# Side-chain substitutions in a minibinder against 7,8-dihydroneopterin aldolase

The site on 7,8-dihydroneopterin aldolase posed a problem of mixed chemistry. Its strands and loops presented nonpolar side chains beside carboxylates and exposed backbone, so a binder had to cover greasy surface without leaving polar groups unpaired. The starting minibinder, 73 residues long, faced it with two helices. All structures and binding outcomes were computed from models of the complex, and none was measured.

Target sequence: MADRIELTGLECFGYHGVFEEEKRTGQPFIVDITCWLDSTPAAASDNVADTVHYGELAEMAHRIVTGPARDLIETVAAEIADTAMKEWPILHAVEVTIHKPLAPIGLAFADVAVVARRSRRKA

Starting binder sequence: GIVRLADVGGFNLEDFEFETKEEALEGLREMLFYFLRKARKAGKSSSPKSKKLYRKYFRKAKAIQKIMRELLQ

Computed backbone of the complex, before any changes:
């Protein structure tokens, strides 16, 4: 089991959704990100260059969720996951969860979330 | 002008001045997330008291969302 970094509860106000009202007025999204990596090099070097800077991770995710509106939050989650894997080659895997607690479903529910996962395969 | 809001627990917007619609919307977004954090915390328990708190905070978040929609009309 690889070591991990957990960023939980990142608050992003965005305009994603298929309905015009969502694109006009926006709604809250909550983002969780788990990164799997080997932290042994960073633990030995005490150098942020040997790990994922979680401030930069948070800023990247926030930029995507608060940026151009998409119809599907699956697309947003995939963009965050793909970007993380590209920007941090040290990552073995990433899991991105986007919660849409105020989704306009018209029925009572506790939460709606999507999960995107990306991992590396050894050749 | 000053934006007056319905009673919202945890924040009293009468203690804050909003000079513009944009400033009011920013404050409302902060309140929205505040109530969603409270609802999420309450939702971690299945007790009757926690379920009541969850419904209370979720309804407050929905009320804030309604006010934001009205400001954007």

Each design was compared with the parent sequence, meaning the best binder up to that point.

(1) Leu32Gln came out ahead of the parent sequence in predicted binding. On helix 1, leucine had rested against target Phe13 and Pro28, whereas glutamine met Pro28 and Leu102. Helix 2 also engaged further: binder Phe58 reached target Pro101, Ala61 reached Leu102, and Gln65 hydrogen-bonded to the Gly26 backbone. These gains may have outweighed lost contacts with target Tyr15 and Thr25. The substitution was carried forward.

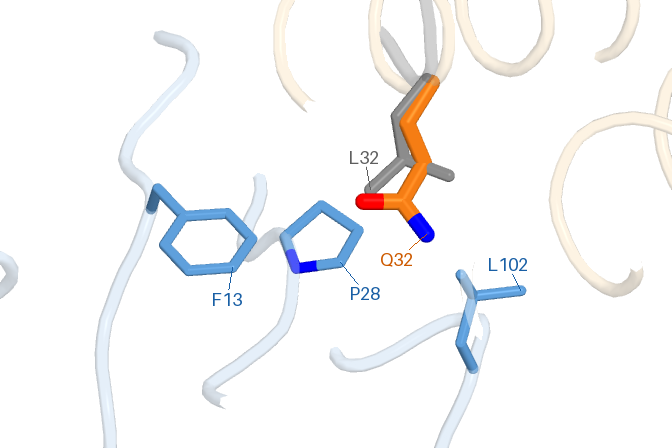
Leu32Gln with target Phe13, Pro28 and Leu102, showing the old side chain in gray, the new one in orange and target residues in blue. Only one of the repeated predictions is pictured each time, with dashes for its possible hydrogen bonds; the text follows the consensus of the predictions, so the two can differ.

(2) Modelled binding strength for Tyr54Phe + Phe58Lys + Arg69Ser seemed higher than for the parent sequence. On helix 2, Phe54 lay against target Ala110, replacing tyrosine's hydrogen bond. Lys58 exchanged ring packing for hydrogen bonds to the backbone of target Pro101, Phe109 and Ala110, as suits an ammonium group among carbonyls. Ser69 hydrogen-bonded to target Glu21, which arginine had leaned against. No substitution could be credited alone, and all three were kept.

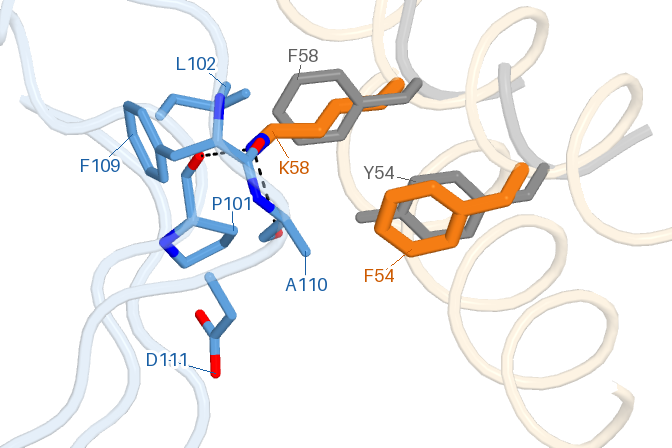
Phe58Lys and Tyr54Phe with target Pro101, Leu102, Phe109, Ala110 and Asp111.

(3) Set against the parent sequence, Arg29Ile was indistinguishable in predicted binding. Both side chains touched target Phe13 from helix 1, suggesting that this contact needed a hydrocarbon surface but no charge. The substitution was not kept.

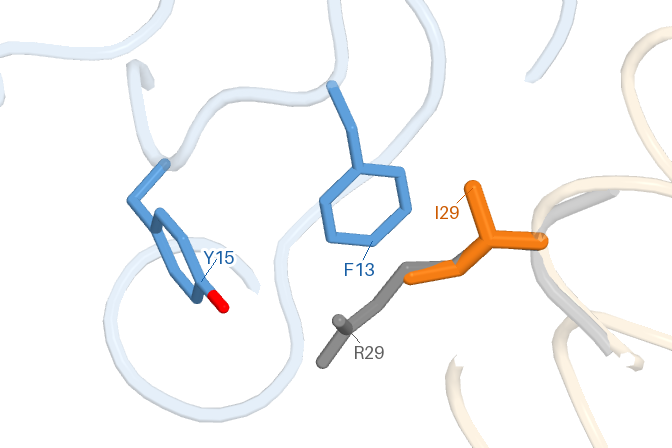
Arg29Ile with target Phe13 and Tyr15.

(4) In a word, the prediction for Phe11Tyr was neutral. This binder loop position had no lasting target contact with or without the hydroxyl, and the parent sequence stood.

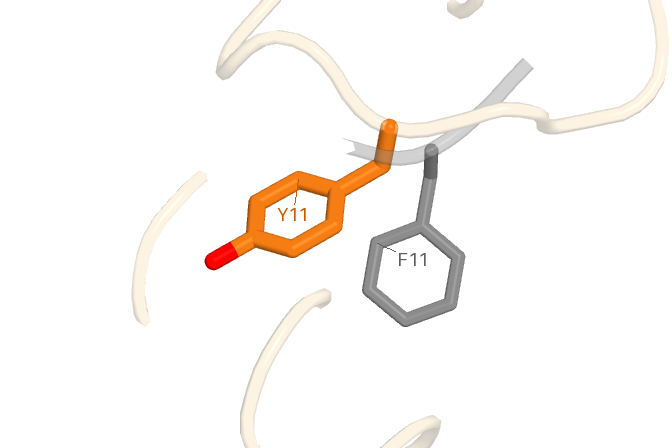
Phe11Tyr, with no target residue near enough to draw.

(5) With Arg29Ile + Lys62Gln + Met68Arg introduced, computed affinity held steady. Binder positions 29 and 68 stayed against target Phe13. On helix 2, Arg68 added a hydrogen bond to the backbone of target Thr25, while Gln62 lost lysine's bond to target Leu102. These changes may have cancelled or each mattered little, and none was adopted.

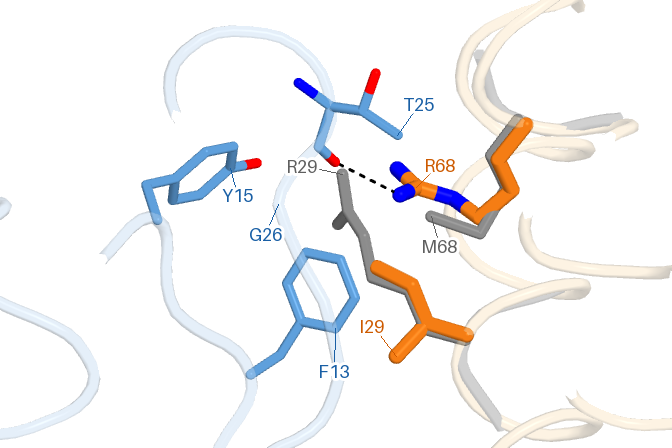
Met68Arg and Arg29Ile with target Phe13, Tyr15, Thr25 and Gly26.

(6) Arg29Lys + Phe54Val + Gln65Phe probably left binding just as tight, according to the models. Lys29 and Val54 preserved contacts with target Phe13 and Ala110, respectively. On helix 2, Phe65 gave up the hydrogen bond to target Gly26 but spread across Glu21, Thr25 and Gln27, perhaps an even trade. The parent sequence was retained.

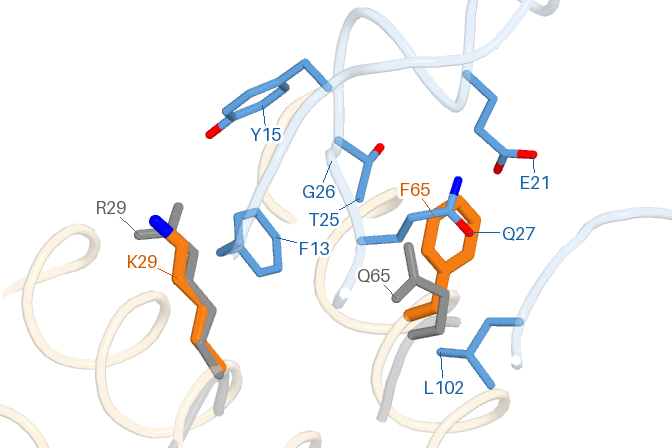
Gln65Phe and Arg29Lys with target Phe13, Glu21, Thr25, Gly26 and Gln27.

(7) Tested alone, Lys62Gln came out level with the parent sequence in predicted binding. Glutamine still lay against target Leu102 but lacked lysine's hydrogen bond to its backbone. That bond apparently added little, as is common where water competes. Lys62 remained.

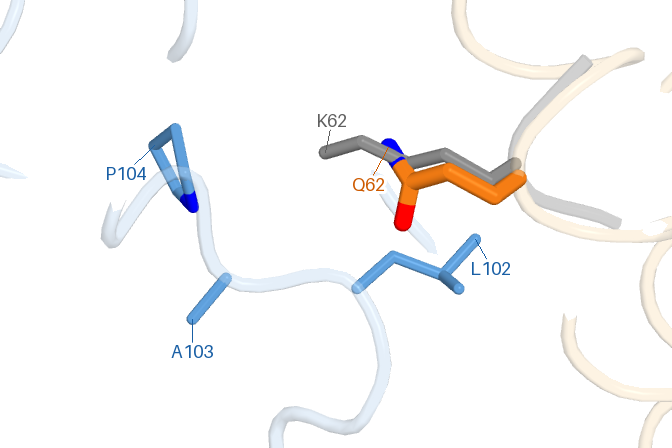
Lys62Gln with target Leu102, Ala103 and Pro104.

(8) Computed binding strength for Lys60Arg seemed level with that of the parent sequence. The exchange preserved a positive charge at a helix 2 position that made no consistent target contact, and it was not carried forward.

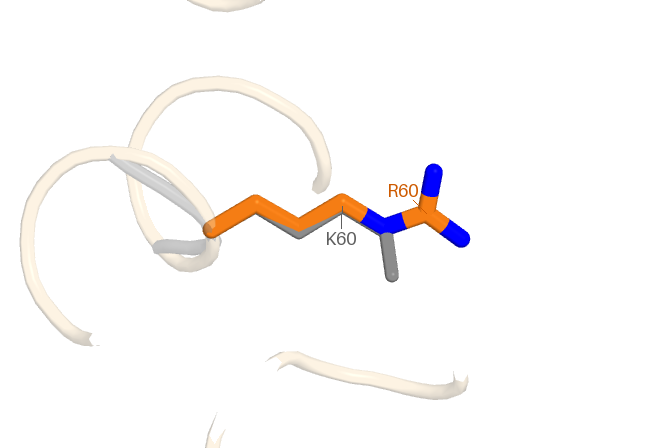
Lys60Arg, with no target residue within drawing range.

(9) Phe33Met + Leu36Ile + Leu72Ile proved indistinguishable from the parent sequence in modelled binding. On helix 1, Phe33 had covered target Glu11, Cys12, Phe13, Pro28 and Ile30, and methionine kept Glu11, Cys12 and Pro28. Nearby Ile36 added target Ile30 and Leu102, while Ile72 on helix 2 added target Arg24. A long nonpolar chain may have partly replaced the ring, with the other substitutions compensating. The set was not kept.

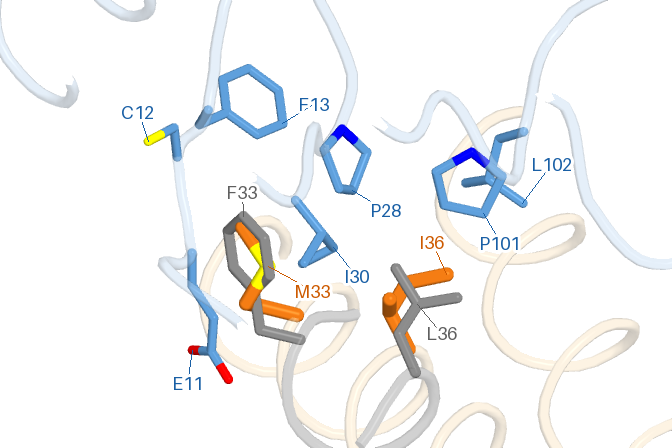
Phe33Met and Leu36Ile with target Glu11, Cys12, Phe13, Pro28, Ile30, Pro101 and Leu102.

(10) In short, the prediction for Phe33Leu + Lys58Tyr + Ala61Gln was far worse. The binder could not be placed reliably, so its new contacts were unknown. The design removed the ring covering the target strands and the amine bonded to the target loop, and it enlarged a small residue beside target Leu102. Any of these could have contributed, and all were discarded.

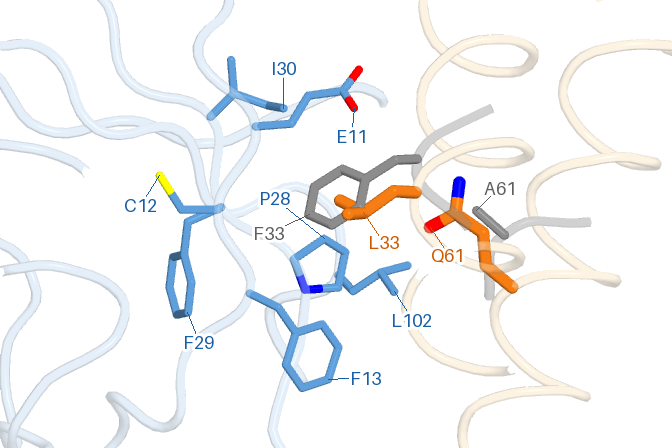
Phe33Leu and Ala61Gln with target Glu11, Phe13, Pro28, Ile30 and Leu102.

(11) With Leu28Ala + Gln32Leu + Lys58Met introduced, predicted affinity fell. Binder position 28 made no stable target contact in either form. Leu32 touched target Pro28 as glutamine had, and Met58 rested on target Pro101 without lysine's backbone bonds. Reversal of the first design's substitution was a plausible cause, though this combination could not isolate it. The parent sequence stood.

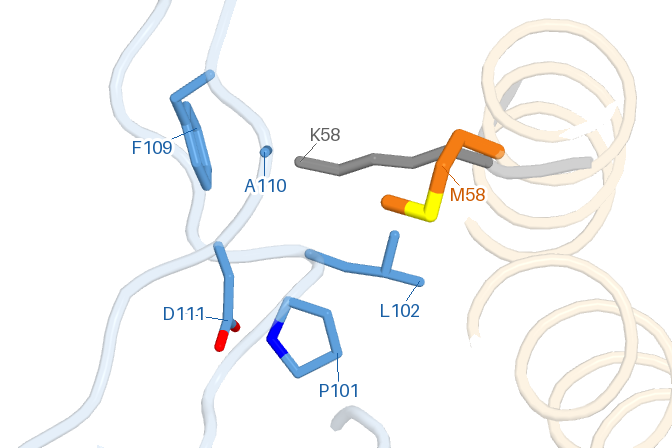
Lys58Met with target Pro101, Leu102, Phe109, Ala110 and Asp111.

(12) Phe33Ile probably left the binder holding the target less tightly, by the models' estimate. Isoleucine touched only target Glu11, losing Cys12, Phe13, Pro28 and Ile30. Its short, branched side chain was apparently unable to span the strands despite being nonpolar, and it was dropped.

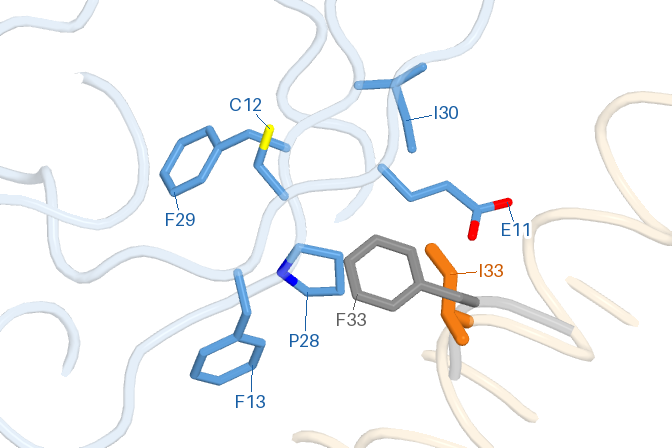
Phe33Ile with target Glu11, Cys12, Phe13, Pro28 and Ile30.

(13) Phe33Asn came out behind the parent sequence in predicted binding. Small, polar asparagine likewise reached only target Glu11. A regained hydrogen bond from binder Arg29 to target Tyr15 seemed insufficient to repay the lost coverage, so Phe33 stayed.

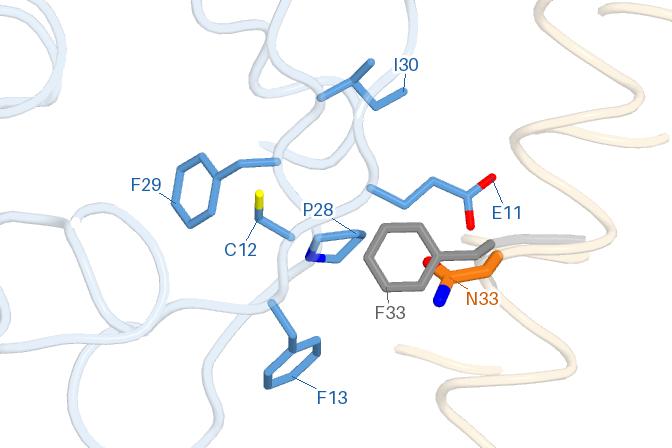
Phe33Asn with target Glu11, Cys12, Phe13, Pro28 and Ile30.

(14) Modelled binding strength for Gln32Phe seemed far lower than for the parent sequence. The ring kept target Pro28 and added Phe13 and Leu102, while binder Gln65 lost its hydrogen bond to target Gly26. Design 6 had lost that bond without penalty, so the contacts did not fully explain the drop. A bulky nonpolar group here may have disturbed the seating of the helices. Gln32 was retained.

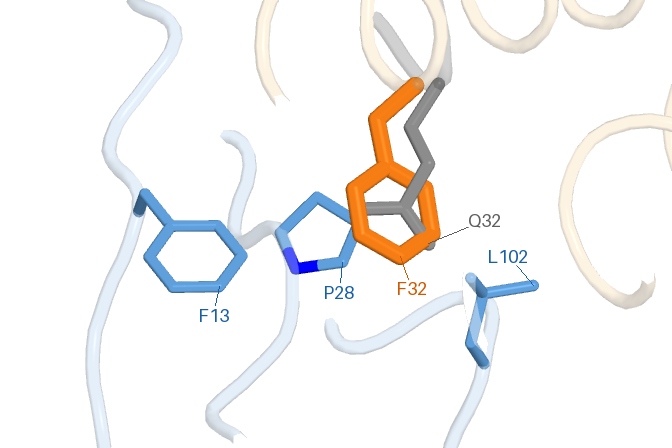
Gln32Phe with target Phe13, Pro28 and Leu102.

(15) Set against the parent sequence, Phe33Ile + Leu36Met + Arg37Tyr was far inferior in computed binding. Along helix 1, Ile33 kept only target Glu11 and Pro28, and Met36 added target Leu102. Tyr37 merely grazed target Glu11, with which arginine had formed a salt bridge. The fall exceeded that for Phe33Ile alone, possibly through loss of the charge pair, although Met36 could not be excluded. The design was discarded.

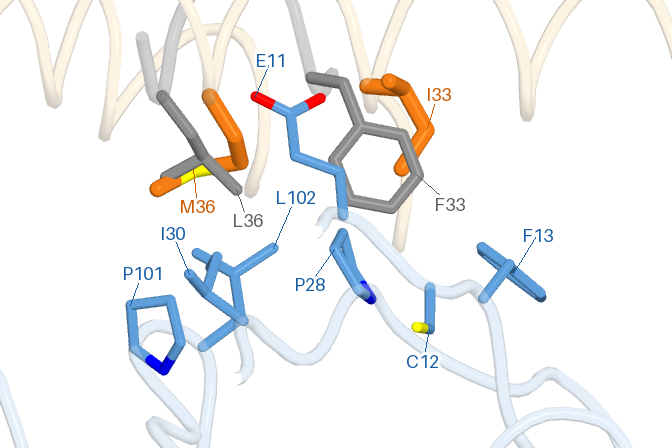
Phe33Ile and Leu36Met with target Glu11, Phe13, Pro28, Ile30, Pro101 and Leu102.

(16) In a word, the prediction for Phe33Pro was worse. Proline scarcely reached target Glu11 and lost the aromatic ring's other contacts. Lacking a backbone amide hydrogen, it may also have strained helix 1. It was not adopted.

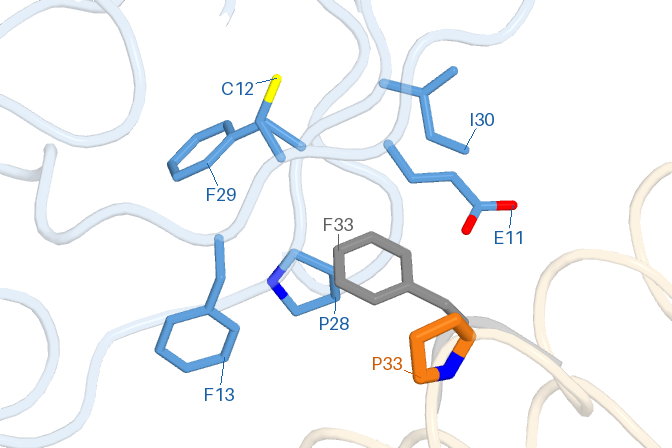
Phe33Pro with target Glu11, Cys12, Phe13, Pro28 and Ile30.

(17) With Lys58Met introduced alone, expected affinity held steady. Methionine replaced lysine's backbone hydrogen bonds with nonpolar contact on target Pro101, so those bonds appeared replaceable. This pointed to Gln32Leu, or possibly Leu28Ala, as the liability in design 11. Lys58 remained.

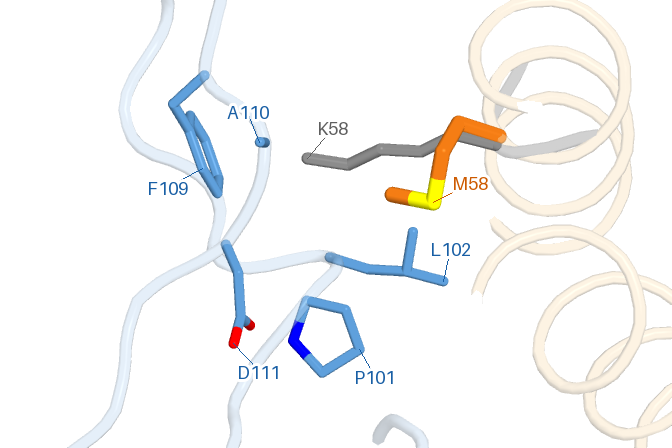
Lys58Met with target Pro101, Leu102, Phe109, Ala110 and Asp111.

(18) Ile2Lys probably left binding just as tight, according to the models. Neither side chain engaged the target persistently from this binder loop, and the parent sequence was unchanged.

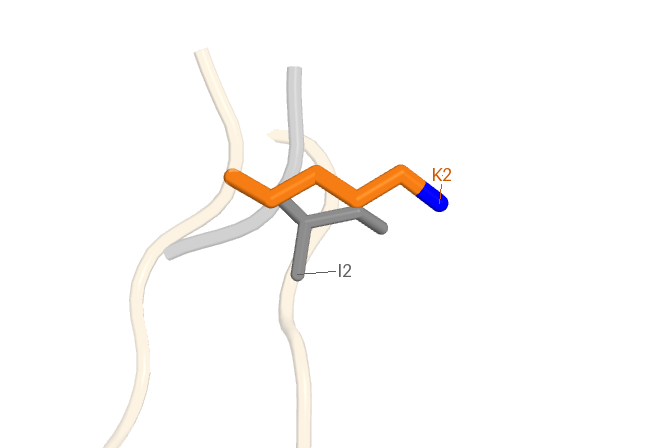
Ile2Lys, with no target residue close enough to show.

The best binder overall was design 2, carrying Leu32Gln + Tyr54Phe + Phe58Lys + Arg69Ser relative to the start. It was predicted to bind far better than the starting sequence, and its interface was modelled with confidence.

Final binder sequence: GIVRLADVGGFNLEDFEFETKEEALEGLREMQFYFLRKARKAGKSSSPKSKKLFRKYKRKAKAIQKIMSELLQ

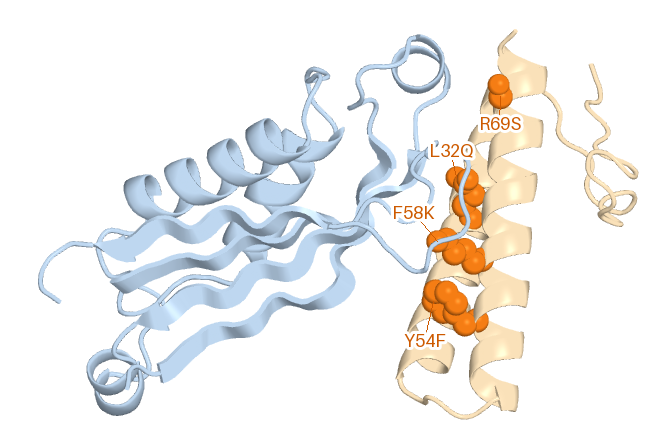
The whole final complex, with the target in pale blue, the binder in pale orange and side chains that differ from the start as orange spheres.

On binder helix 1, the predictions favored a broad nonpolar side chain at position 33, with phenylalanine covering target Glu11, Cys12, Phe13, Pro28 and Ile30. Methionine was tolerated there in one combination. Position 32 did best with polar glutamine against target Pro28, and aliphatic Leu36 spanned target Pro28 and Pro101. Binder Arg37 and Arg40 supplied positive charges for target Glu11 and Asp32, although neither was tested alone.

On helix 2, the predictions favored Phe54, Lys58 and Ser69 as a set, meeting target Ala110, the nearby loop backbone and Glu21, respectively. This helix allowed more variety: methionine served at position 58 and glutamine at 62, and positions 54, 65, 68 and 72 accepted alternatives in combination.

The predictions argued against isoleucine, asparagine or proline at binder position 33, and against leucine or especially phenylalanine at 32, where touching more of the target did not improve modelled binding. With less certainty, since the evidence came only from combinations, they also argued against removing the charge of Arg37 or enlarging Ala61 beside target Leu102.